# Editing a nanobody against a DUF302 domain-containing protein

The target was a DUF302 domain-containing protein from Alphaproteobacteria.

Target sequence: MTKAALQTVAFSESGTAATSFQRALSSTLPVEEIVTRLKDRILAADLWVLHEINPQMLLHRGGYDIGPARQILFFHPRLMSRLLAADSAALLEVPLKFAVIGFREGRTELRWLDPGKAFARYRSPALAALGDELADVCESIVAGLDP

Starting nanobody, numbered sequentially along the chain: QVQLVESGGGLVQPGGSLRLSCAASGSKFRIFVMGWYRQAPGKQRELVAHILLLGTTDYADSVKGRFTISRDNAKNTVYLQMNSLKPEDTAVYYCNEFGGPFTEEALRTGTGFSSWGQGTQVTVSS

Structure prediction before any mutation:
């Protein structure tokens, strides 16, 4: 009834191609379950879930119908302090973010920027070390999503 | 597989102190939650303390103010400093790496995907 004016936008399947700067994971779990587990594991990693963005909800308000999608933003004040002390220009790179997309056949895809690669672009050994630490933390978070 | 090796137990007089250590090895990934549980004869295993990756801690009420948990992430080692020991603290102390699910109930009971050490005896007796 109220949705007769929505424009459907299908997710590109070719968007699942690996890139050198992103990490990706596929799952048969639905988006909502992946998001729940991500938030639990972010908290278990002693990090703060700062914000959750719901593109499906936002696009619906804008007149578009899409499949489920979520972005989870996370970081920690102690990590922010280290980043700012190492190179304040890197504020652009944080908070870290997981992106979760649900496709029609029930496949869920999780993506994140590799902090090791992102932070290595700066001229700070301390920031590069932080990026490597955070890359390991991200891998550890996602390793437990589908045991 | 994560292997956990506890050390530092022993016999101590009431009011004394002990420091337990637990070294973890064999983990490919960062260990988010490490903790200590204890089991006295004839009793169920109970949580003593746990510590998260960046240092957030929680303690059983019975040990607050007397025990301190800490960790050294470079060494994958967790410590339990036990002060003002009482006969009621007599138990086998187990190190735990807790793999989830990360609910309050699962953390309190140590149920879920966990790795356990073999335990170290702490005896508080005059």
């Amino acid at each position: 009834m109220t949705k007769a004016a929505l424009q459907t936008v299908a997710f590109s399947e070719s968007g699942t191609a690996a890139t050198s700067f992103q990490r990706a994971l596929s799952s048969t779990l639905p988006v909502e379950e992946i998001v729940t587990r991500l938030k639990d594991r972010i908290l278990a990693a002693d990090l703060w879930v700062l914000h959750e963005i719901n593109p499906q909800m936002l696009l619906h308000r804008g007149g578009y119908d899409i499949g489920p999608a979520r972005q989870i933003l996370f970081f920690h004040p102690r990590l922010m302090s280290r980043l700012l002390a190492a190179d304040s220009a890197a504020l652009l790179e944080v908070p870290l973010k997981f992106a979760v997309i649900g496709f029609r056949e029930g496949r869920t895809e999780l993506r994140w920027l590799d902090p090791g690669k992102a932070f290595a672009r700066y001229r700070s050994p301390a920031l590069a070390a932080l990026g490597d630490e955070l890359a390991d933390v991200c891998e550890s978070i996602v390793a437990g999503l589908d045991p | 597989q994560v292997q956990l090796v506890e050390s530092g137990g022993g016999l101590v007089q009431p009011g004394g102190s002990l420091r337990l250590s637990c070294a973890a090895s064999g983990s490919k990934f960062r260990i988010f939650v490490m903790g200590w549980y204890r089991q006295a004869p004839g009793k169920q295993r109970e949580l003593v303390a746990h510590i998260l990756l960046l240092g957030t801690t929680d303690y059983a009420d019975s040990v607050k103010g007397r025990f301190t948990i800490s960790r050294d992430n470079a060494k994958n080692t967790v410590y339990l400093q036990m002060n003002s020991l009482k006969p009621e603290d007599t138990a086998v102390y187990y190190c735990n790496e807790f793999g989830g699910p990360f609910t309050e109930e699962a953390l309190r009971t140590g149920t879920g995907f966990s790795s356990w050490g073999q335990g170290t005896q702490v005896t508080v007796s005059s």

All structures and binding effects here were computed rather than measured.

## Step 1: F29Y, T56N and F102Q

The binder's F29 (CDR1) lay against target E139, S140 and A143, its T56 (CDR2) hydrogen-bonded to target D46, and its F102 (CDR3) rested on target A44. With all three replaced, the binder was predicted to hold the target far more loosely. It had no reliable pose, so no single edit could be blamed.

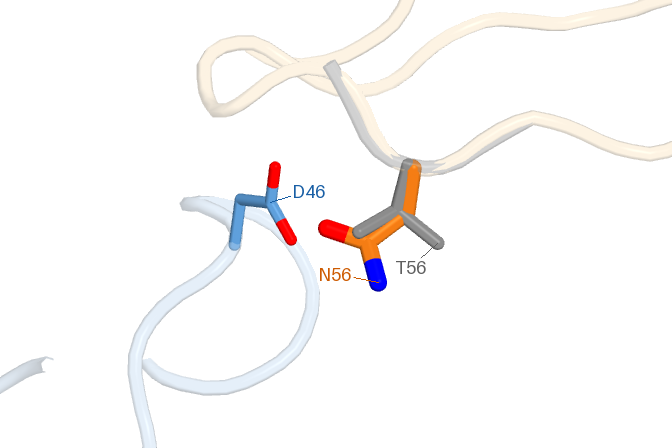
T56N near target D46, overlaid on the parent's pose, with the old side chain gray, the new one orange and target residues blue. Dashes in these pictures mark polar contacts in a single prediction; a bond that most other predictions lack is treated as absent in the text.

## Step 2: R30Y, F32M and L54I

In CDR1, R30 formed a salt bridge with target D136 and touched V137, while F32 covered target A44, A45, S140 and I141. In CDR2, L54 met target D46 and H76. The variant's computed binding was far weaker than that of the parent sequence, still the starting design. Its placement was uncertain, leaving the cause unresolved.

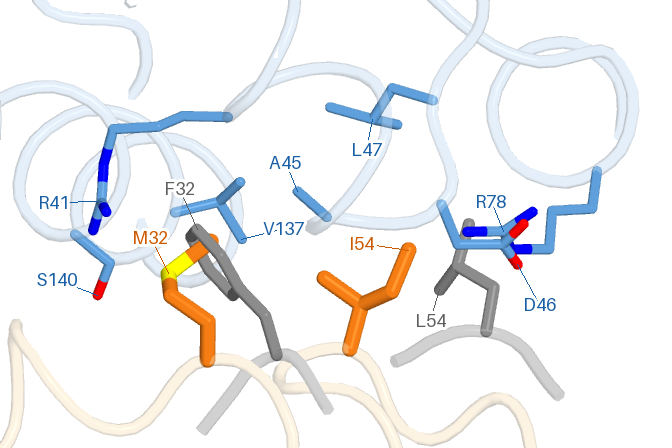
F32M and L54I among target R41, A45, D46, L47, R78, V137 and S140.

## Step 3: F32G, V33E and F102Y

The binder's F32 and F102 both contacted target A44, which its V33 only grazed. Predicted binding after these edits was much worse, and no convincing complex emerged. Removing a ring and adding a charge beside a small hydrophobic patch could each have been costly.

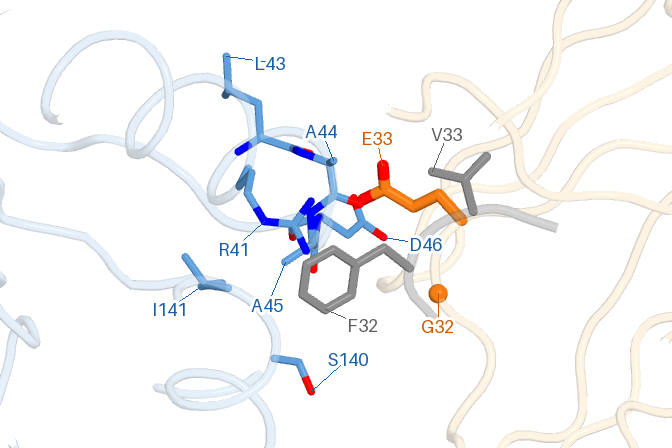
F32G and V33E overlaid on the parent's pose, near target R41, A44, A45, S140 and I141.

## Step 4: F29Y, R30Y and G100E

The binder's F29 and R30 lay along the target helix spanning D136 to A143, while G100 in CDR3 had no stable contact. With these edits, recognition was predicted to improve, and the variant became the parent sequence.

Y29 kept the old ring's contacts. Y30 gave up the salt bridge but still lay against target D136 and V137 and kept a backbone hydrogen bond to S140. E100 formed a salt bridge with target R41. Elsewhere, binder L53 reached target A45, L54 reached L47, and T56 gained a hydrogen bond to R78. The new charge pair and a snugger CDR2 may have helped, but the edits' contributions could not be separated.

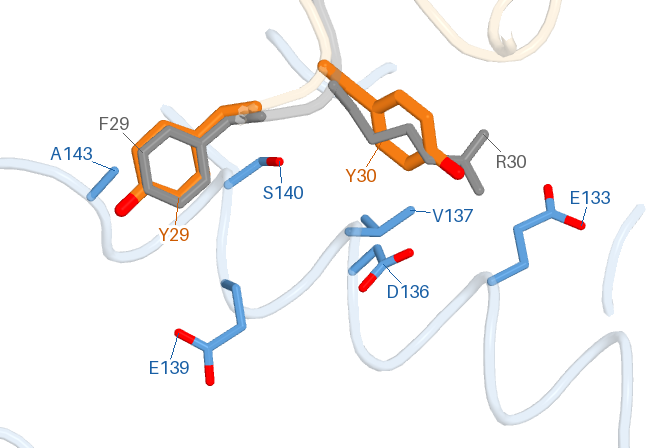
R30Y and F29Y beside target E133, D136, V137, E139, S140 and A143.

## Step 5: Y29H, Y30A and G55S

The binder's two tyrosines lined that same helix, and G55 in CDR2 made a backbone hydrogen bond to target D46. The modelled variant bound much more loosely and could not be placed with confidence. Lost aromatic surface or reduced backbone freedom at position 55 might have been responsible.

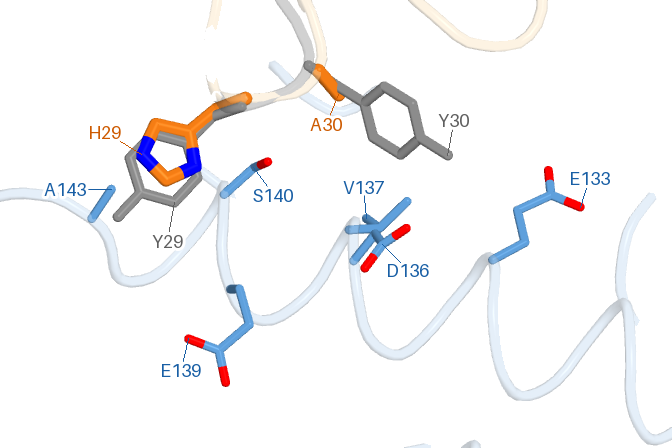
Y29H and Y30A beside target D136, V137, E139, S140 and A143.

## Step 6: G55L, E100D and T103P

Binder G55 bonded to target D46, E100 paired with target R41, and T103 in CDR3 brushed target D40. This variant was expected to bind far less strongly than the parent sequence, and its pose was unresolved. A bulkier CDR2 turn, a shorter acid or a stiffer CDR3 were all possible causes.

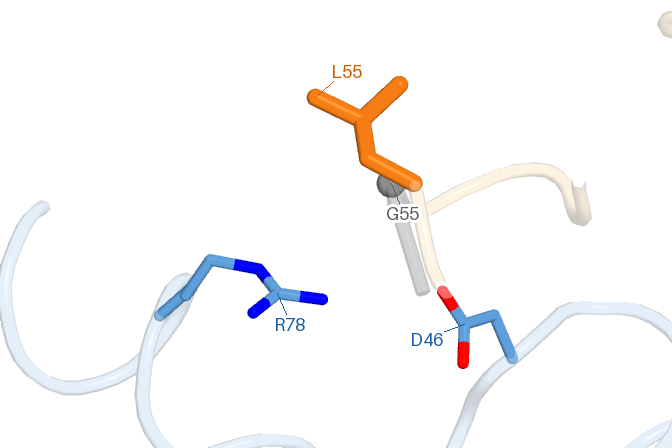
G55L near target D46 and R78.

## Step 7: L54I

The binder's L54 nestled among target D46, L47, H76 and L79, with backbone hydrogen bonds to D46 and R78. Predicted binding with isoleucine was far worse, with no dependable pose. Isoleucine matches leucine in size but branches next to the backbone, so shape probably mattered more than hydrophobicity alone.

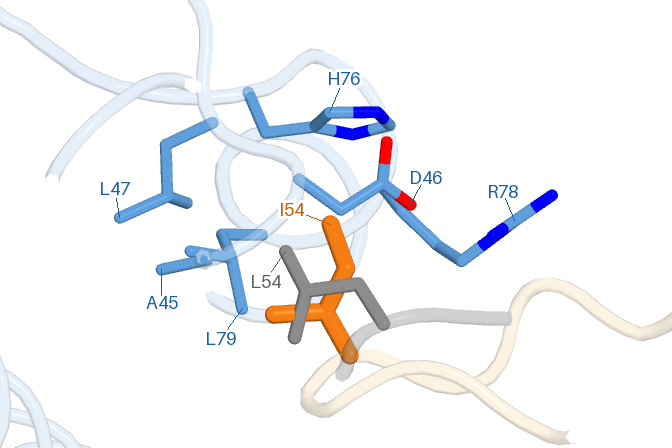
L54I among target A45, D46, L47, H76, R78 and L79.

## Step 8: L54V

The same leucine, seated between target L47, H76 and L79, was shortened to valine. Computed recognition deteriorated sharply, and again no pose was trustworthy. Valine shares isoleucine's β-branch, which suggested that early branching suited neither this pocket nor the loop's backbone.

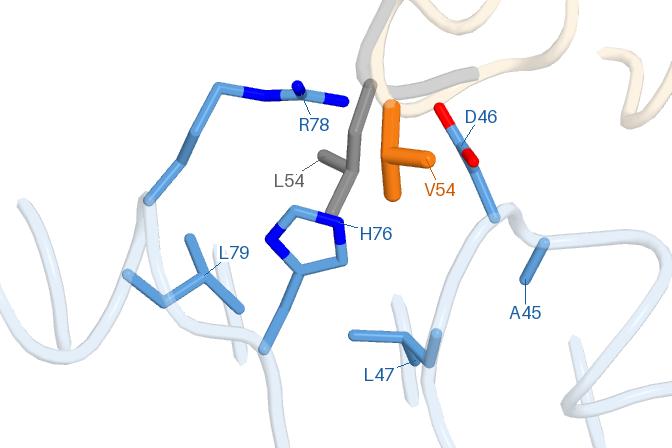
L54V overlaid on the parent's pose, near target D46, L47, H76, R78 and L79.

## Step 9: Y30A

The ring of binder Y30 covered target D136 and V137. With alanine, the binder was predicted to bind more loosely. The backbone bond to target S140 survived, but the side-chain contacts vanished, as did binder T56's hydrogen bond to target R78. A long side chain here probably helped seat the whole binder.

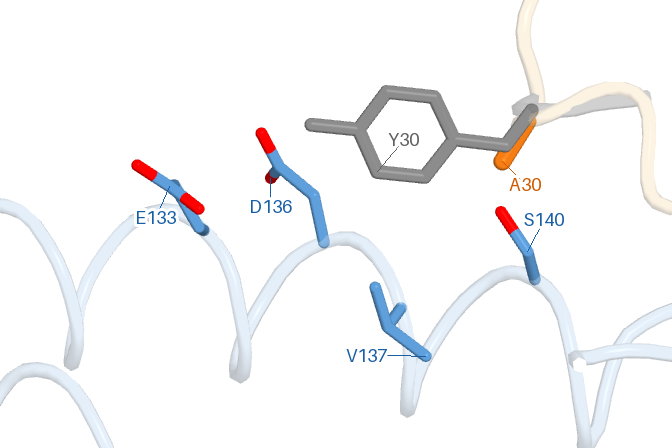
Y30A beside target E133, D136, V137 and S140.

## Step 10: T56I

Binder T56 hydrogen-bonded to target D46 and R78, and also held D46 through a backbone bond. The variant's modelled binding was far weaker than the parent's, and its position on the target was unclear. Isoleucine keeps threonine's branching but lacks the hydroxyl that these charged neighbours probably needed.

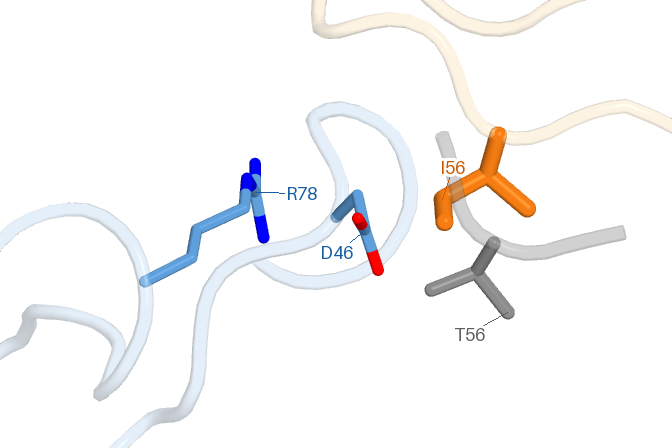
T56I near target D46 and R78.

## Step 11: F32S

Binder F32 bridged two target helices, touching R41, A44 and A45 on one and S140 and I141 on the other. Predicted binding with serine was much worse, and no credible pose remained. A small polar side chain presumably left this largely nonpolar groove unfilled, consistent with step 3.

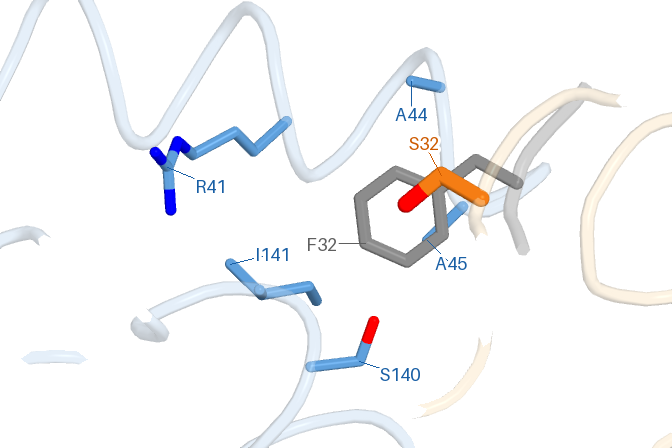
F32S among target R41, A44, A45, S140 and I141.

## Step 12: Y29R

Binder Y29 leaned against target E139, S140 and A143. With arginine, recognition was expected to deteriorate. R29 touched the same residues but formed no salt bridge with E139. A flat ring may have fitted the helix better than a flexible charged chain.

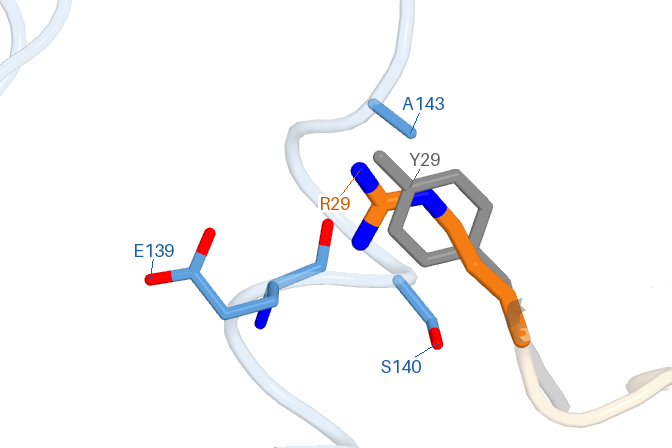
Y29R beside target E139, S140 and A143.

## Step 13: G99N

Binder G99, in CDR3, had no lasting target contact. With asparagine, the binder was predicted to bind more tightly, and this became the parent sequence. N99 only skimmed target R41, but binder P101 took over contacts with target D40 and R41 from F102, while F32 lost touch with target I141. The benefit probably came indirectly, through a reshaped CDR3.

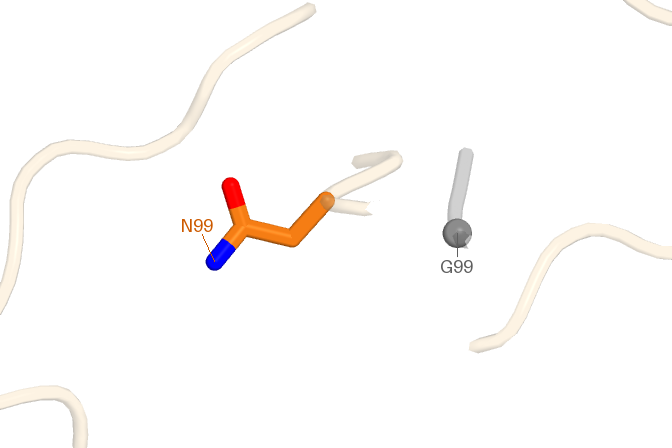
G99N, with no target residue close enough to be drawn.

## Step 14: A106M

Binder A106, further along CDR3, also made no regular contact with the target. The methionine variant's computed binding was stronger than the parent's, and the edit was kept. M106 made no stable target contact either, so the contacts did not explain the gain.

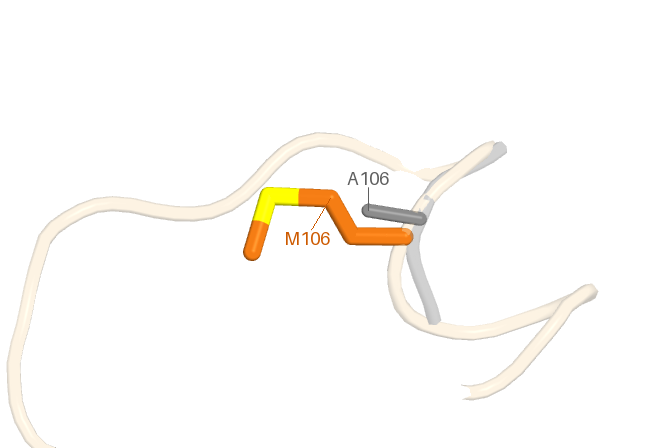
A106M, with no target residue near enough to be shown.

## Step 15: T56Y

Binder T56 was still hydrogen-bonded to target D46 and R78. Predicted binding with tyrosine was far worse. Y56 made only glancing contact with both, and binder L54 and G55 lost their backbone bonds to D46; a new hydrogen bond from binder Y30 to target D136 did not compensate. The ring probably displaced CDR2. Together with step 10, this suggested that the position needed to be both small and polar.

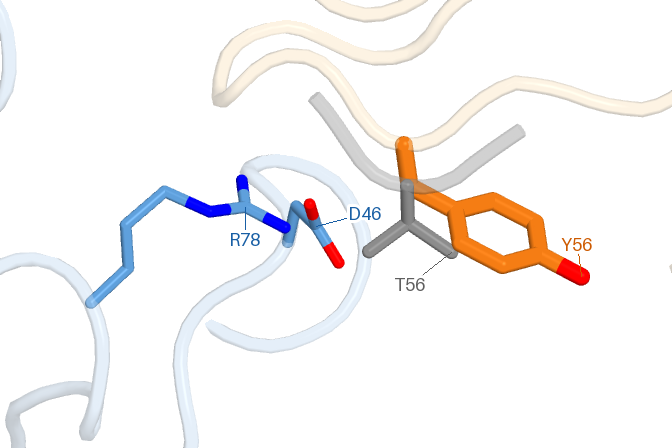
T56Y near target D46 and R78.

## The final design

The best design came from step 14 and carried F29Y, R30Y, G100E, G99N and A106M. It was predicted to bind far better than the starting nanobody, although its modelled interface was only moderately confident.

Final sequence: QVQLVESGGGLVQPGGSLRLSCAASGSKYYIFVMGWYRQAPGKQRELVAHILLLGTTDYADSVKGRFTISRDNAKNTVYLQMNSLKPEDTAVYYCNEFNEPFTEEMLRTGTGFSSWGQGTQVTVSS

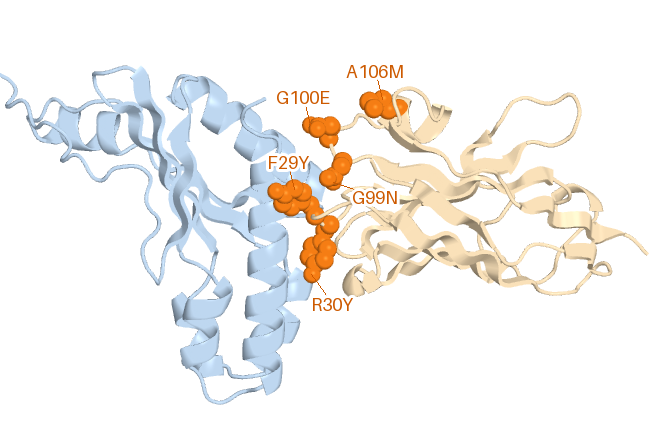
The final complex, with the target pale blue, the binder pale orange and side chains that differ from the start as orange spheres.

## What this target wants from a binder

The predictions favored a closely fitted CDR2 around target D46 and R78, with leucine at binder position 54, a small hydroxyl-bearing threonine at 56, and leucines at 52 and 53 alongside. Glycine at 55 looked worth keeping, though it was only replaced in combination.

In CDR1, they favored a large hydrophobic ring at 32 between the target's helices, an aromatic at 29 against target E139, S140 and A143, and a long side chain such as tyrosine at 30 over target D136 and V137.

In CDR3, the favored design had glutamate at 100 paired with target R41, although that edit was never isolated, and P101 and F102 against the same helix. Asparagine at 99 and methionine at 106 helped despite little or no direct contact.

The predictions argued against β-branched residues at 54, nonpolar or bulky residues at 56, small side chains at 30 or 32, and arginine at 29.